The target was an SRPBCC domain-containing protein from Pelagicoccus, and the sequence used may represent a single domain of it.

Target sequence: MPPSIERRLYKEYEIHAAVSDVWIAWTTEDGVRSFFSETCHIGESPGDPYEIYFNMDVAEGLRGSEGCKILRKEPHRRFAFTWNAPPHLEQVRNQYTVVEIRFSPLDNEKTKMTFVHEGWGEGEQWDQAYSYFERAWFELVIPKLEKFAKGEDPWS

Its site combined helical residues, including Asp21, Ile24, Asp30 and Phe148, with loops around His16 and from Gly151 to Pro154. The binder was a 93-residue minibinder that met this surface mainly through its fourth helix.

Starting binder sequence: ILEKLEGYLERAEKALSTNASREERRKLVEDAFKFIESTKKFFPVPTGTLKKAYSSYIRAEIRHPDNDERIRFKERMFVRFLRNYIEKLKEEQ

All structures and binding effects described here were computed, not measured. Each design changed the best binder so far, called the parent, and was compared with it.

The first design changed Arg70 to Met, Phe73 to Tyr and Arg76 to Pro, and predicted affinity fell. In the parent's fourth helix, Arg70 and Arg76 formed salt bridges with target Asp30 and Asp21, while Phe73 lay against target Ile24, Gly31 and Phe148. The variant could not be placed reliably. Lost charge pairs or a helix-disrupting proline could be responsible.

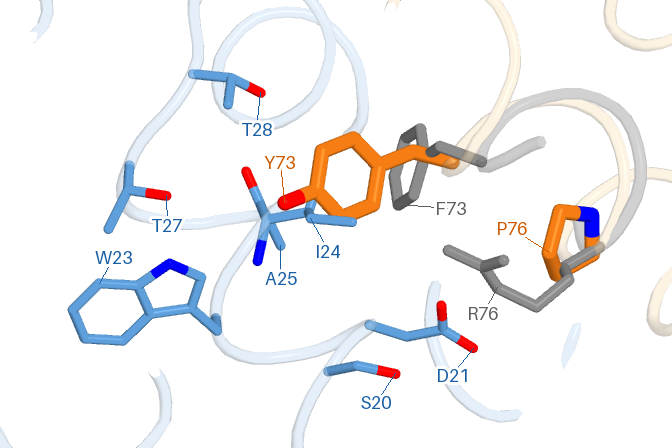
Phe73 to Tyr and Arg76 to Pro, laid onto the parent's pose near target Asp21 and Ile24, with old side chains gray, new ones orange and target residues blue. Dashes in these pictures mark polar contacts in a single prediction; only those that persist from model to model count as bonds in the text.

Arg76 to Phe, made alone, gave a poorer predicted binder. Its position on the target was again uncertain, but a phenyl ring cannot replace the salt bridge to target Asp21, which suggested that the charge mattered.

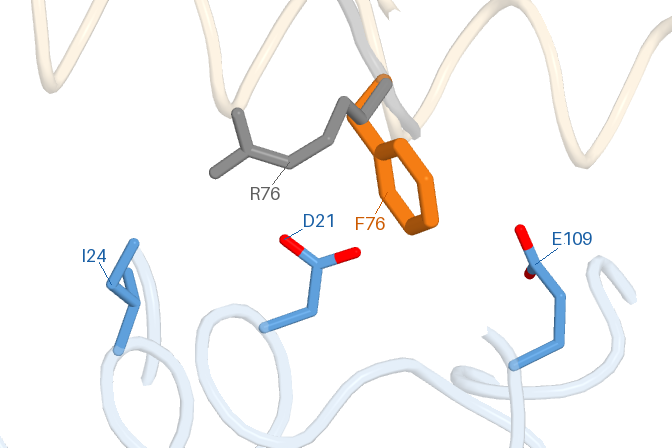
Arg76 to Phe, overlaid on the parent's pose beside target Asp21 and Ile24.

With Arg80 to Lys, predicted affinity rose sharply. The arginine, also in the fourth helix, had touched target Ala17 and paired with Asp21. Lysine instead hydrogen-bonded to the backbone of target His16 and Ala149 and rested against Lys150, while binder Met77 shifted from target Asp21 to Ala149. A compact ammonium group probably suited these backbone carbonyls better than a broad guanidinium. This design became the parent.

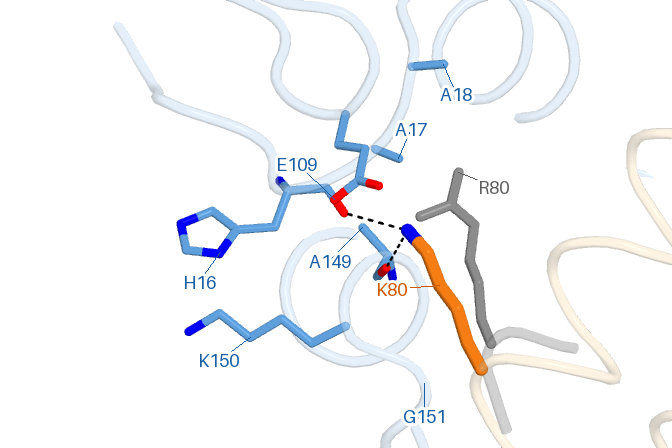
Arg80 to Lys with target His16, Ala149 and Lys150.

Thr49 to Tyr, in the third helix, left predicted affinity about level. Threonine touched target Asp153 and the ring also reached Pro154, but the added contact brought no clear benefit, and the change was not kept.

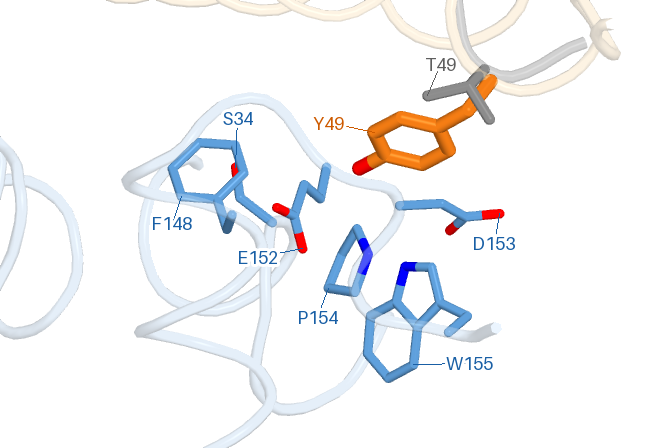
Thr49 to Tyr near target Asp153 and Pro154.

The combination of Arg70 to Lys, Lys74 to Leu and Phe81 to Tyr was expected to hurt. Binder residue 70 traded target Thr28 and Glu44 for a salt bridge with Asp30. Leu74 lost the lysine's contact with target Asp30, and Tyr81 retained target Gly151 and Glu152 but left Phe148. Any of these losses could have contributed.

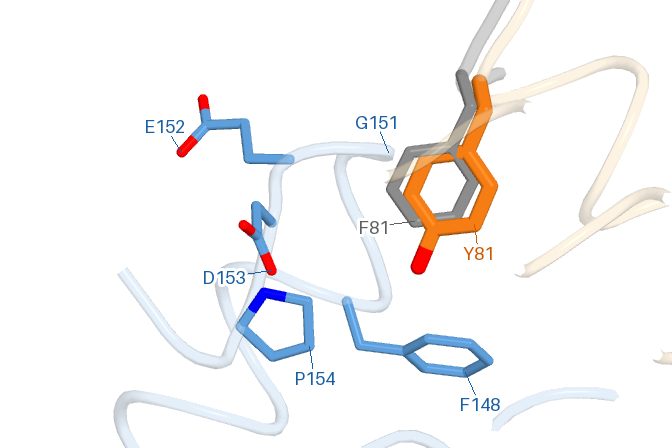
Phe81 to Tyr beside target Phe148, Gly151 and Glu152.

Changing Glu37 to Met, Met77 to Arg and Phe81 to His had a strongly negative predicted effect. Glu37, in the second helix, had no stable contact with the target, whereas Met77 and Phe81 both leaned on target Phe148. No dependable placement emerged, though putting polar groups against this aromatic patch was a plausible cause.

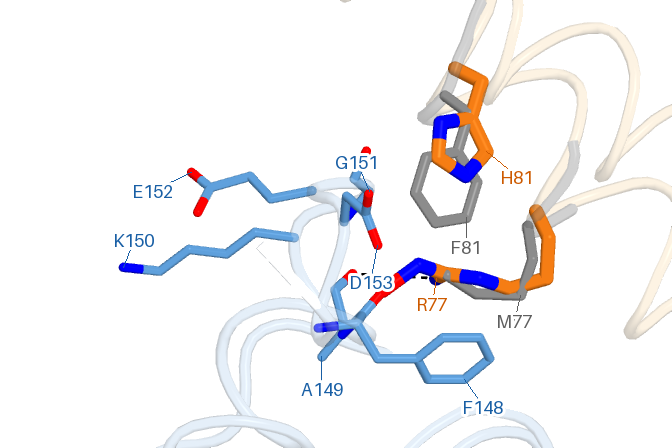
Met77 to Arg and Phe81 to His near target Phe148, Ala149 and Gly151.

Ala60 to Ile produced a better predicted binder. The alanine, in the third helix, made no lasting contact, while isoleucine reached target Asp30. The longer, branched side chain probably filled space at the interface edge, and it was carried forward.

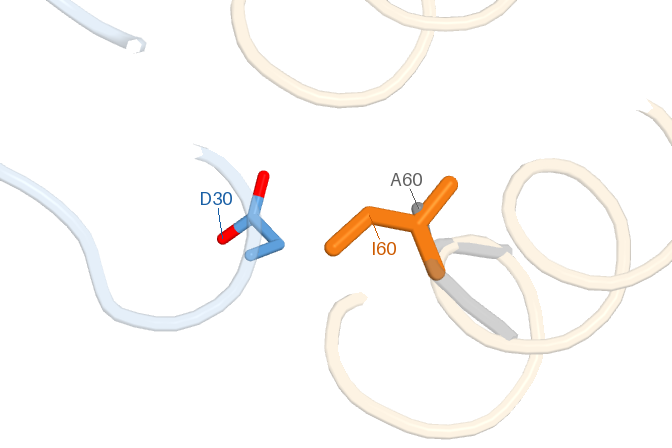
Ala60 to Ile next to target Asp30.

When Phe73 was changed to Leu, predicted affinity fell steeply. The ring had spanned target Asp21, Ile24, Gly31 and Phe148, but leucine held only Asp21 and Ile24. Binder Lys74 gained a salt bridge to target Asp30, while binder Arg59 came near the like-charged target Arg33. Hydrophobicity alone seemed insufficient here without the ring's reach and flat face.

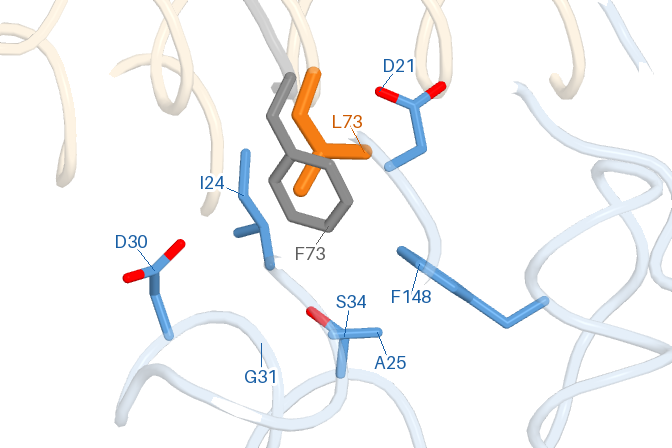
Phe73 to Leu among target Ile24, Gly31 and Phe148.

Thr49 to Tyr together with Arg70 to Leu was expected to help. Tyr49 exchanged a hydrogen bond to target Asp153 for packing across Asp153 and Pro154. Leu70 lay against target Asp30, giving up the arginine's salt bridges to Asp30 and Glu44, so those were evidently dispensable. The tyrosine's earlier neutral result pointed toward the leucine, although that test had used a different parent. Both changes were kept.

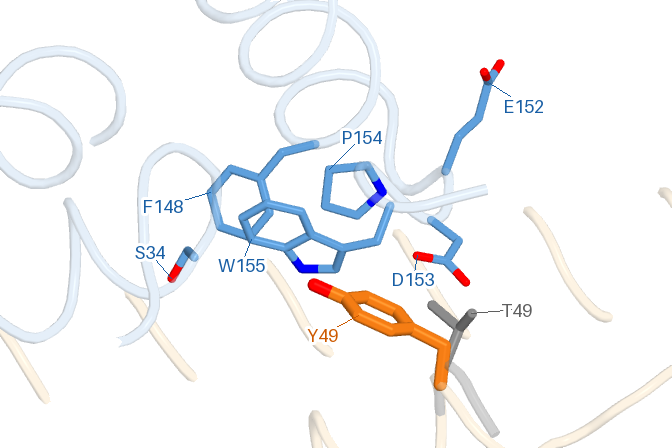
Thr49 to Tyr alongside target Glu152, Asp153 and Pro154.

For Asp66 to Asn, Met77 to Phe and Phe81 to Ser, the predicted effect was positive. Binder residue 66, in a loop, stayed off the target. Phe77 preserved the methionine's contacts with target Phe148 and Ala149 and added Asp21, whereas Ser81 only grazed target Gly151. Binder Phe73 also reached target Ala25, and binder Lys74 bonded to the backbone of target Asp30. Moving the ring back one helical turn may have seated the helix better, but no change was isolated. All three entered the parent.

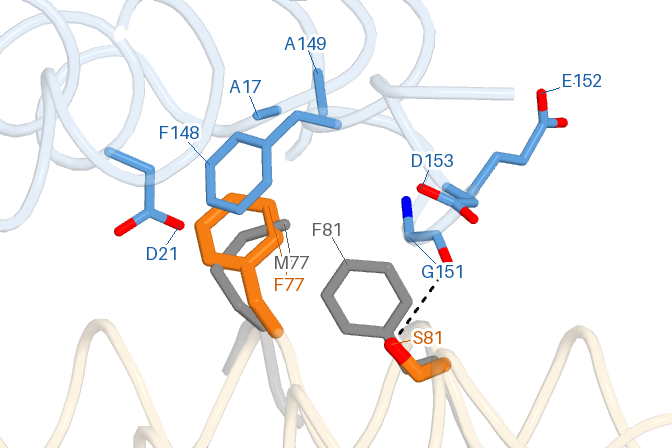
Met77 to Phe and Phe81 to Ser with target Asp21, Phe148, Ala149 and Gly151.

Ser55 to Ala made no clear difference to predicted affinity. Neither side chain engaged the target from this third-helix position, and serine stayed.

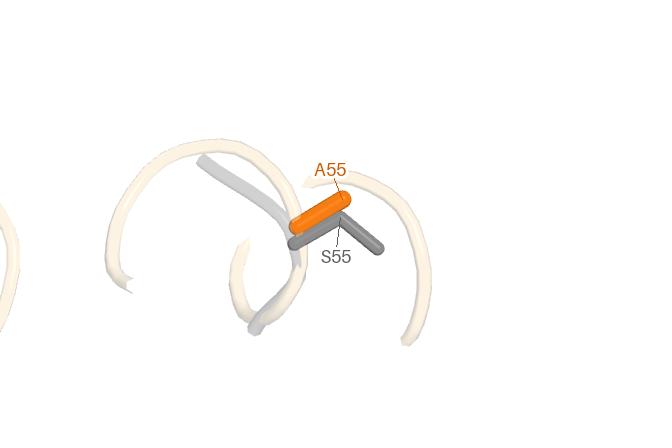
Ser55 to Ala, with no target residue near enough to draw.

The predicted effect of Pro46 to Asp was neutral. This binder loop position had no persistent target contact before or after, so the new charge presumably had no partner. The parent was unchanged.

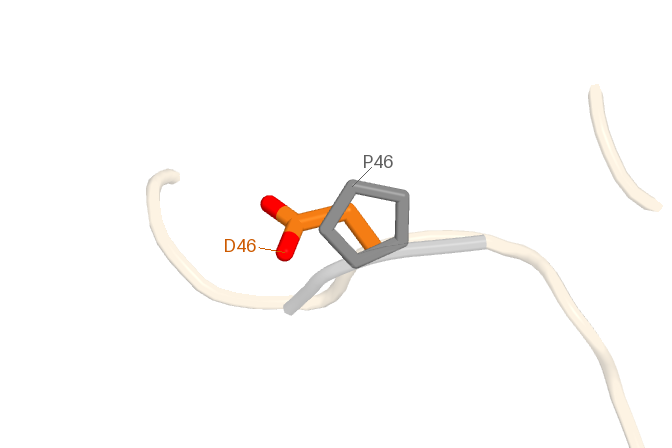
Pro46 to Asp, with no target residue close by.

Phe77 to Leu with Ser81 to Gln gave a much poorer predicted binder. Leu77 held target Phe148 but lost Asp21 and Ala149. Gln81 added a hydrogen bond to the backbone of target Gly151, yet binder Ile60 and Lys74 lost their links to target Asp30. Losses this far from the changes suggested that the whole binder had shifted.

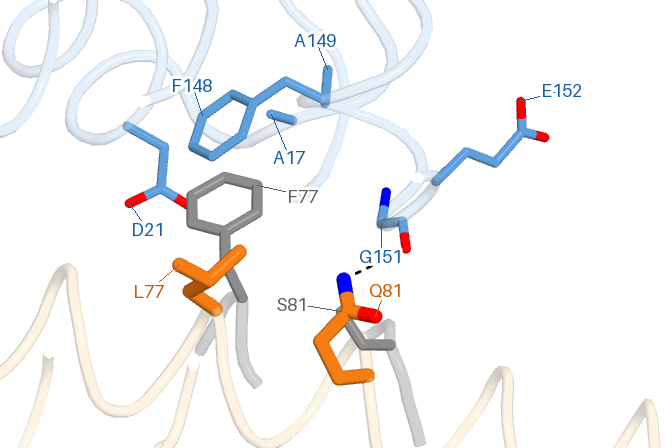
Phe77 to Leu and Ser81 to Gln near target Phe148 and Gly151.

After Glu6 to Asp, predicted affinity was essentially unchanged. Both acids sat in the first helix without engaging the target, and glutamate was retained.

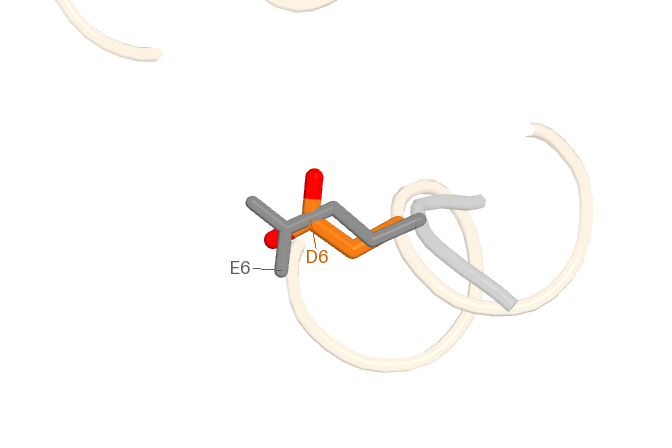
Glu6 to Asp, too far from the target for any of its residues to be drawn.

Tyr49 to Phe, Phe77 to Trp and Lys80 to Gly were together expected to hurt greatly. Phe49 kept the tyrosine's contacts, but Trp77, despite its size, touched only target Phe148. Gly80 could not make the lysine's bonds to target His16 and Ala149, and binder Asn84 lost its bonds to the backbone of target Lys150 and Gly151. The changes at 77 and 80 were the likelier causes, especially as glycine also tends to destabilize helices.

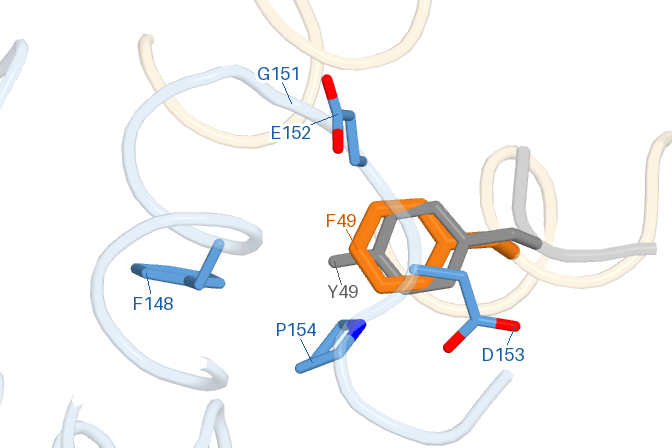
Tyr49 to Phe beside target Glu152, Asp153 and Pro154.

Phe77 to Arg lowered predicted affinity. Arginine gained a salt bridge with target Asp21 and a hydrogen bond to the backbone of Phe148, but lost Ala149. Binder Ile60 and Lys74 again parted from target Asp30, and binder Phe73 from target Ala25. The new polar bonds apparently could not replace the fit of the phenyl ring.

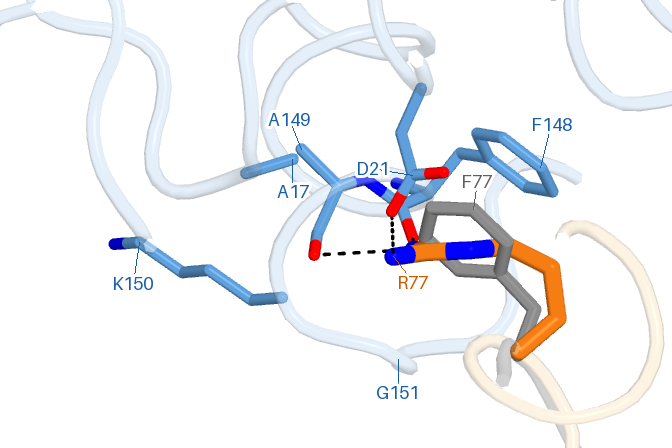
Phe77 to Arg among target Asp21, Phe148 and Ala149.

The best design overall therefore carried Tyr49, Ile60, Asn66, Leu70, Phe77, Lys80 and Ser81 in place of the starting residues. It was a far better predicted binder than the start, with a confidently modelled interface.

Final binder sequence: ILEKLEGYLERAEKALSTNASREERRKLVEDAFKFIESTKKFFPVPTGYLKKAYSSYIRIEIRHPNNDELIRFKERFFVKSLRNYIEKLKEEQ

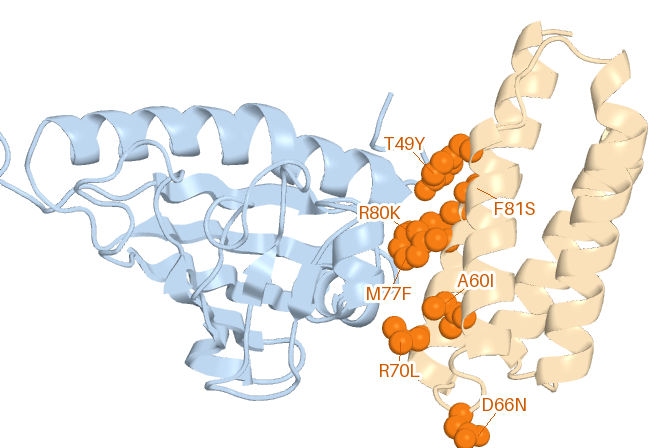
The final complex, with the target pale blue, the binder pale orange and side chains that differ from the start as orange spheres.

For this target, the predictions favored a helix with phenyl rings at binder positions 73 and 77, covering target Ile24, Gly31, Phe148 and Ala149. Around them they favored Arg76 paired with target Asp21, and Lys80 bonded to the backbone of target His16 and Ala149. Binder Lys74 and Asn84 supplied further backbone hydrogen bonds. At the edge by target Asp30, they favored isoleucine at binder position 60 and, less certainly, leucine at 70. Serine sufficed at 81 alongside Phe77, while binder positions 6, 46 and 55 were indifferent to the changes tried.

The predictions argued against leucine at binder position 73, phenylalanine at 76 and arginine at 77 or 80. Leucine or tryptophan at 77 and glycine at 80 also looked unfavorable, though each was tested only alongside other changes. Extra salt bridges did not make up for lost packing at the aromatic center.